User: How can an antibody grip a surface where greasy side chains lie among charged ones? My target is an ELMO domain-containing protein from flowering plants (Mesangiospermae).

Target sequence: MFLCIITESFQRLLNKQDGHRAEWEYPFAVAGINISFMLTQMLDLKAGYPSSLSGICFLQLLEDDEMAFDNLFCVAFQMMDAQWLAKRATYMEFNDVLKSTRMELELELALEGISSVKDLPAYNLLR

Starting antibody Fv: VH: QVQLVQSGAEVKKPGESVKVSCKASGYTSTKRPIHWVRQAPGQGLEWMGWIVPNNGKKQYNEKFKGRVTITADKSTSTAYMELSSLRSEDTAVYYCARIAVGVQYWGQGTTVTVSS VL: DIQMTQSPSSLSASVGDRVTITCKASQNIYIYLAWYQQKPGKAPKLLISSANILGSGVPSRFSGSGSGTDFTLTISSLQPEDFATYFCQQIYRLPFTFGQGTKVEIK

Predicted structure:
Amino acid sequence: MFLCIITESFQRLLNKQDGHRAEWEYPFAVAGINISFMLTQMLDLKAGYPSSLSGICFLQLLEDDEMAFDNLFCVAFQMMDAQWLAKRATYMEFNDVLKSTRMELELELALEGISSVKDLPAYNLLR
Amino acid sequence: QVQLVQSGAEVKKPGESVKVSCKASGYTSTKRPIHWVRQAPGQGLEWMGWIVPNNGKKQYNEKFKGRVTITADKSTSTAYMELSSLRSEDTAVYYCARIAVGVQYWGQGTTVTVSS
Amino acid sequence: DIQMTQSPSSLSASVGDRVTITCKASQNIYIYLAWYQQKPGKAPKLLISSANILGSGVPSRFSGSGSGTDFTLTISSLQPEDFATYFCQQIYRLPFTFGQGTKVEIK
């Protein structure tokens, strides 16, 4: 089920209609690696337990659902794409868009009432 | 409507312990932290620690070095903060809080007075 | 610990005035800053989350701005009910430290 959602999301990213495809292909591959690393860092387990509210919330999602990392990855990827388009970003702005995506994701994780990845407002981007 | 209701005021002597309760009502999630914050008379606010009631995970402000114990009983929707080896500097109002982006709920506060 | 320093420590203003309070963090806290209003004998009340997000039920005359280390709370037109002490708090890294407070008094 999630693989189908991921496939459709990636097809929309690959089929951007706004300009040169080469510009979008580069951020696509790099974005995936950086989002995976970002999610790992948000857990902040150096002291054995997250020290931020968003890290605690993310850990809770993982404890309840083994697919939470994969689902959150898909949500974060779509958030980054939306931020990229909203800023009309180029490759020179990659780190700024990634930072903006992280902050927006952390804000959503800290909202009251989030008990699963599906509860995140940004989950609607997968549909 | 979410409410946090705390136990009543306490008067203690130095060296004693105090245990403050914080009961949540209208509350639907035990997976998010309950925070404890104190405020000495005429002073600012000081974060003491938090607990996640669902799994009992907690973290403390190092300033309180083994004097603070935070617990929760999810069957009664109640969190507790116990402060031991009380000093006069521990005279303060103690708050529990649910802290989220855009929405927060605070208990009414519990005054703890430590005097000889 | 991340230190939060507010300016001014107190101020006097008239009803209708524009009031600005600043908060400076000792290190980058990005946008993870909240603003509170506190009246004597009451718990703090959330005004602003995440530097600029208005809390539920908070009047629109309150606004927040800033990121990184420098943050500002603005009251666009001070009302009689706004006489209180205002605190900032960073919610970036434990312990979640507060500023020392800014008392707003009527002139």

Advisor: It has to cover the leucines and isoleucines of a largely helical site while giving nearby polar groups partners for the water they lose. All structures and binding effects here come from computation, with nothing measured. Numbering runs sequentially along each chain, following no antibody scheme, and antibody residues are marked heavy or light.

User: What does the first step, heavy Lys58 to Arg, do?

Advisor: Predicted affinity is essentially unchanged. Neither side chain keeps a steady hold on the target, and the starting antibody remains the working design.

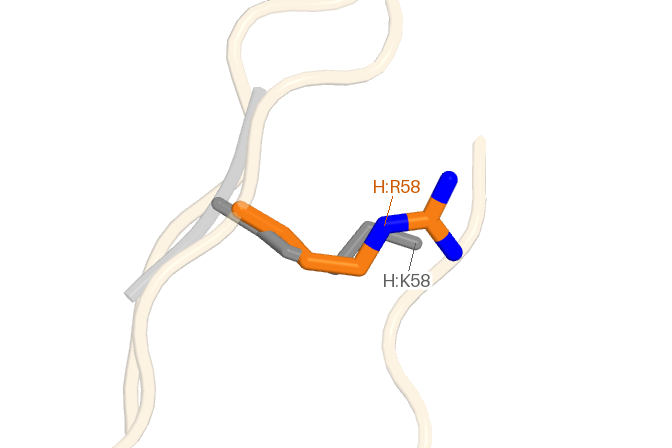
Heavy Lys58 to Arg, with the old side chain gray and the new one orange; target residues, blue in close-ups, are too distant to appear. In every panel, a dashed line is a polar contact in that particular model; some don't hold up in repeat predictions, and the text doesn't count them.

User: And heavy Arg98 to Asn?

Advisor: Predicted affinity falls sharply. The arginine forms a salt bridge with target Glu112, which neutral asparagine cannot make, and the variant has no reliably modelled binding position.

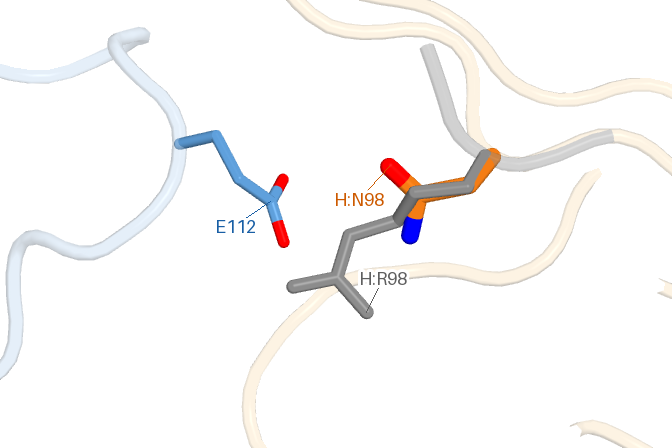
Heavy Arg98 to Asn, overlaid on the earlier design's pose beside target Glu112.

User: What about light Tyr92 to Phe?

Advisor: It underperforms badly in silico and cannot be placed with confidence. The tyrosine has no steady target contact, so the contacts do not explain why its hydroxyl matters.

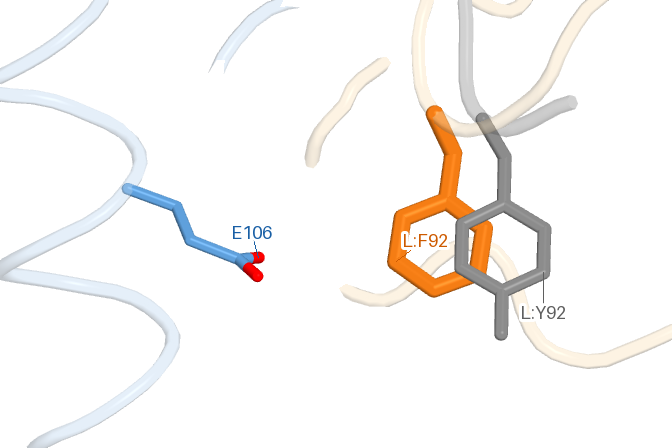
Light Tyr92 to Phe, with target Glu106.

User: How does heavy Arg98 to Leu fare?

Advisor: This is expected to be a weaker binder, and its placement is uncertain. Polar and hydrophobic replacements both lose ground, suggesting that the charge pairing with target Glu112 matters.

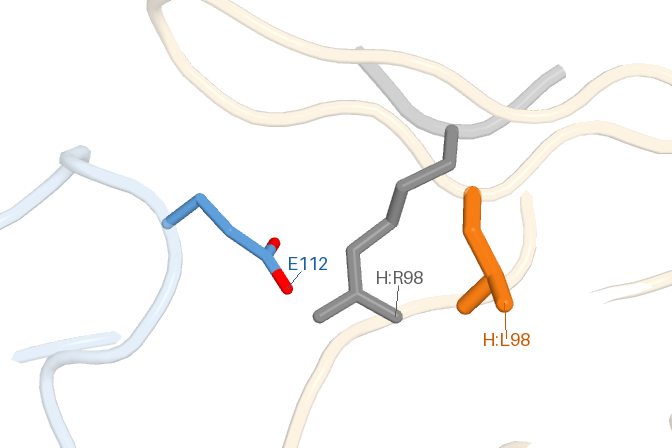
Heavy Arg98 to Leu, with target Glu112.

User: What if heavy Arg32 to Lys, Asn55 to Ser and Lys58 to Arg come together?

Advisor: Predicted affinity rises, and all three enter the working design. Heavy Lys32 still rests against target Cys57, adds packing with Ile114, and hydrogen-bonds to the backbone of Leu109 and Leu111 instead of Ile114. Heavy Ser55 hydrogen-bonds to target Gln60, whereas the asparagine only grazes Tyr49 and Glu63. Heavy Arg58 just brushes target Tyr49. This step alone cannot divide the credit.

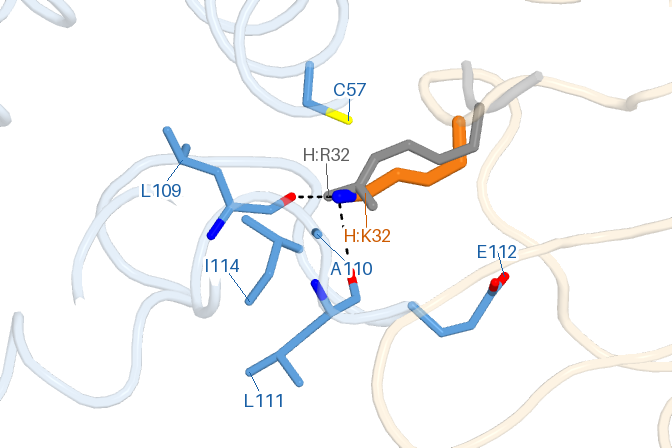
Heavy Arg32 to Lys, with target Cys57, Leu109, Leu111 and Ile114.

User: And changing heavy Lys32 back to Arg?

Advisor: The reversal underperforms in silico, so lysine stays. Arginine adds a hydrogen bond to the backbone of target Ile114 but stops packing against that residue. Heavy Lys31 and Ser55 also lose their hydrogen bonds to target Ser115 and Gln60. The smaller lysine tip probably fits with less disturbance to its neighbors.

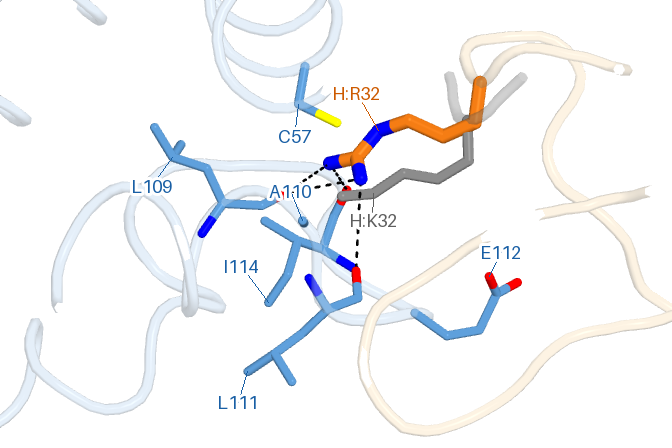
Heavy Lys32 to Arg, with target Cys57, Leu109, Leu111 and Ile114.

User: What comes of light Ile31 to Glu, Tyr32 to Asn and Arg93 to His?

Advisor: Predicted affinity falls. Light Glu31 keeps contact with target Met103 but loses Leu107, and light Asn32 lacks the tyrosine's hydrogen bond to target Glu106. Light His93 hydrogen-bonds to target Ser51 but gives up a salt bridge with Asp44. Any of these losses could contribute.

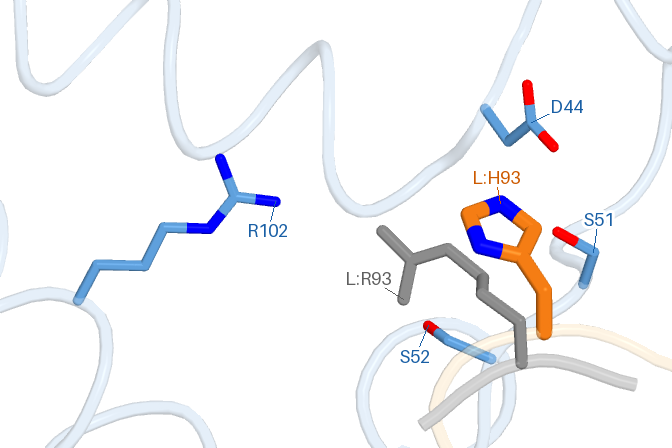
Light Arg93 to His, with target Asp44, Ser51, Ser52 and Arg102.

User: How about heavy Arg98 to Thr with light Tyr32 to Lys and Leu94 to Asn?

Advisor: A much weaker binder is expected, with no dependable pose. The original residues engage target Glu112, Glu106 and Ser51, respectively. Losing the salt bridge fits the earlier heavy Arg98 results, though no mutation is isolated here.

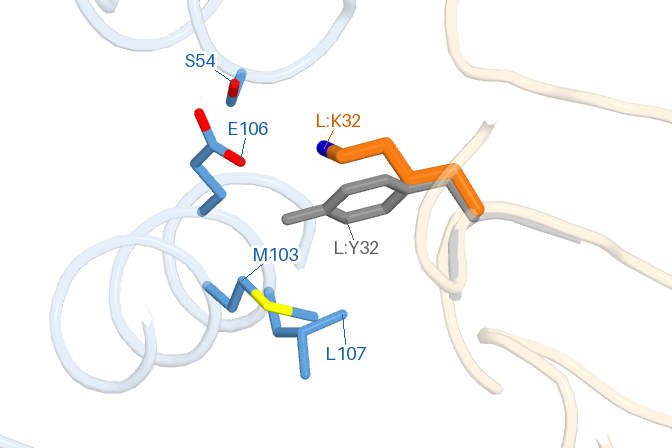
Light Tyr32 to Lys, overlaid on the earlier design's pose near target Ser54, Met103, Glu106 and Leu107.

User: What does heavy Tyr27 to Asp do?

Advisor: Predicted affinity drops steeply, and the binding position becomes uncertain. The tyrosine only skims target Ser115, so direct contact explains little.

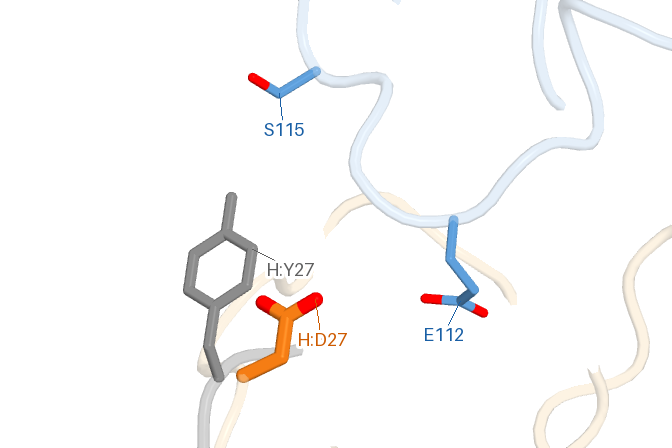
Heavy Tyr27 to Asp, with target Glu112 and Ser115.

User: And heavy Tyr27 to Arg?

Advisor: It underperforms in silico too, though less severely. Arginine finds no lasting partner on the target. Since either charge does worse, the aromatic ring may help shape its own loop.

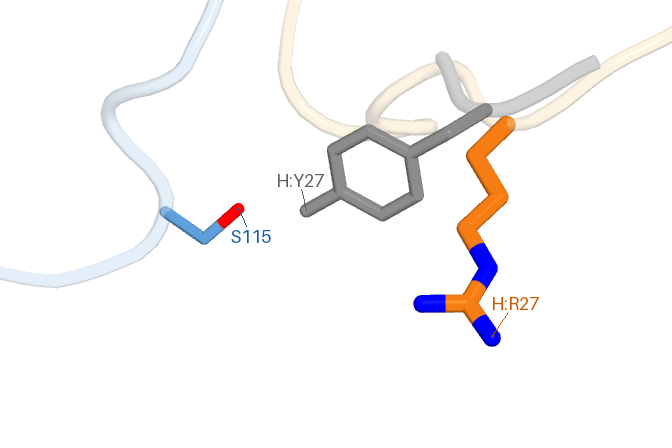
Heavy Tyr27 to Arg, with target Ser115.

User: What happens with light Tyr30 to Glu?

Advisor: This is expected to be a stronger binder and becomes the working design. By this stage the tyrosine has no steady target contact, whereas glutamate forms a salt bridge with target Arg102. Light Arg93 also no longer sits close to that positive charge, and heavy Tyr105 gains packing against target Glu112. These gains apparently outweigh placing the new acid near target Glu106.

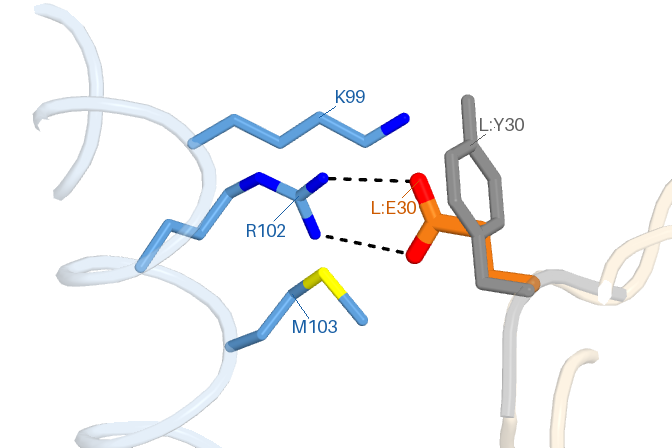
Light Tyr30 to Glu, with target Lys99, Arg102 and Met103.

User: And heavy Tyr105 to Arg?

Advisor: Predicted affinity falls a long way. The ring lies against target Glu112, while arginine makes no stable contact despite its complementary charge. A nearby acid does not guarantee a salt bridge.

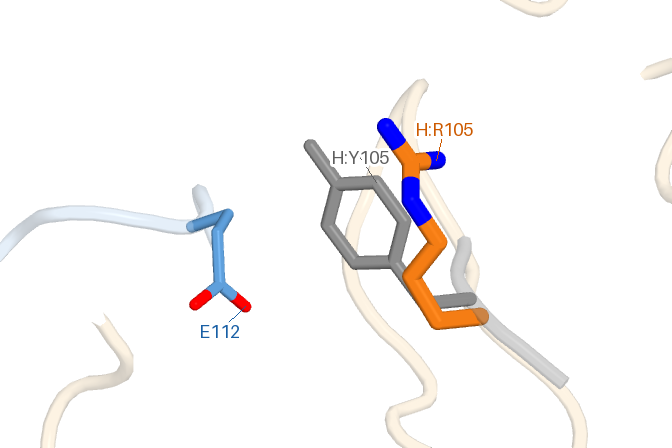
Heavy Tyr105 to Arg, with target Glu112.

User: How does heavy Gly102 to Asp fare?

Advisor: It outperforms the working design in silico and is carried forward. Glycine has no steady contact, but aspartate nestles against target Leu111 and hydrogen-bonds to the backbone of Glu112. Heavy Val103 and light Tyr32 gain packing with target Glu112 and Leu107, respectively. Engaging the backbone may be why an acid suits a spot beside another acid.

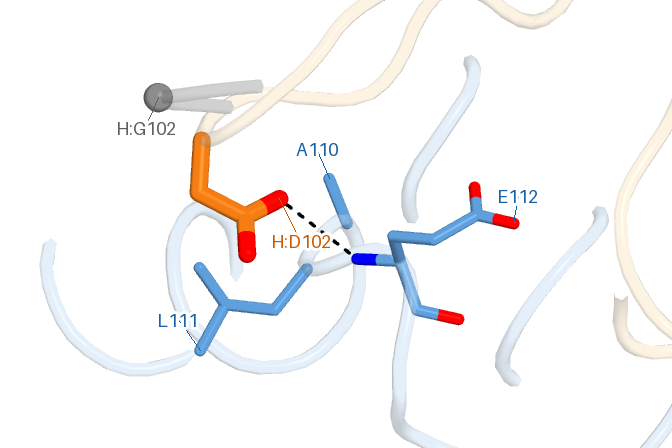
Heavy Gly102 to Asp, with target Ala110, Leu111 and Glu112.

User: What about heavy Asn54 to Lys with light Tyr32 to Phe and Ile53 to Thr?

Advisor: Predicted affinity falls, so the working design stands. Heavy Lys54 turns a glancing contact with target Asp64 into a salt bridge, but light Phe32 lacks the hydroxyl to hydrogen-bond with target Glu106. Light position 53 has no steady contact either way. Heavy Ser29, Pro33 and Val52 also lose contacts, and the blame cannot be pinned on one mutation.

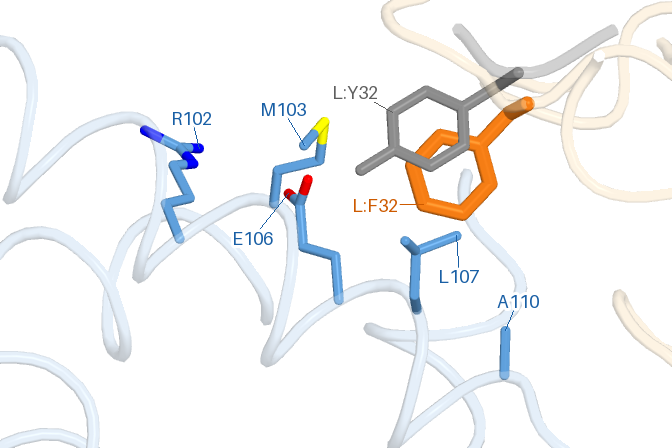
Light Tyr32 to Phe, with target Met103, Glu106 and Leu107.

User: Which design comes out best, and what does this target want?

Advisor: The best carries heavy Arg32 to Lys, Asn55 to Ser, Lys58 to Arg and Gly102 to Asp, plus light Tyr30 to Glu. It is predicted to bind far better than the start, with a confidently modelled interface.

Final sequence: VH: QVQLVQSGAEVKKPGESVKVSCKASGYTSTKKPIHWVRQAPGQGLEWMGWIVPNSGKRQYNEKFKGRVTITADKSTSTAYMELSSLRSEDTAVYYCARIAVDVQYWGQGTTVTVSS VL: DIQMTQSPSSLSASVGDRVTITCKASQNIEIYLAWYQQKPGKAPKLLISSANILGSGVPSRFSGSGSGTDFTLTISSLQPEDFATYFCQQIYRLPFTFGQGTKVEIK

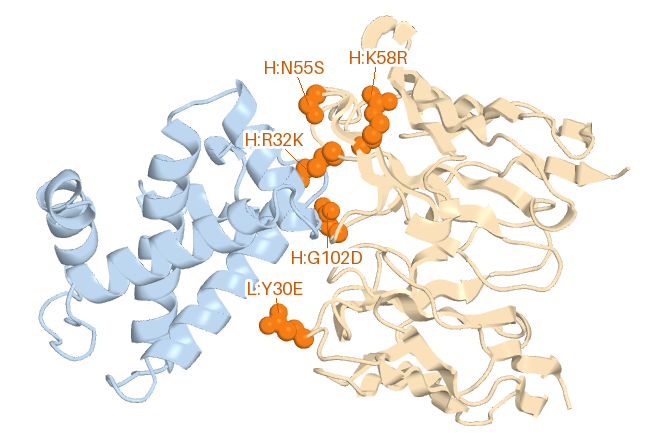
The final complex, with the target pale blue, the antibody pale orange and side chains that differ from the start as orange spheres.

The predictions favor hydrophobic side chains over the target's greasy patches: heavy Pro33, Trp50 and Val52 at target Leu53 and Ile56, heavy Val101 at target Leu107 and Ala110, and light Ile31 at target Met103. Around these they favor opposite charges, with heavy Arg98, Lys31 and Lys57 meeting target Glu112, Asp64 and Glu63, and light Glu30 meeting target Arg102. Heavy Lys32 and Asp102 supply hydrogen bonds to the target backbone, while the hydroxyl-bearing heavy Ser55 and light Tyr32 pair with target Gln60 and Glu106.

They disfavor neutral replacements for heavy Arg98, arginine at heavy 32, charges in place of heavy Tyr27 or Tyr105, and removing the hydroxyl of light Tyr92. Replacing light Tyr32 also looks risky, although that evidence comes only from combined mutations.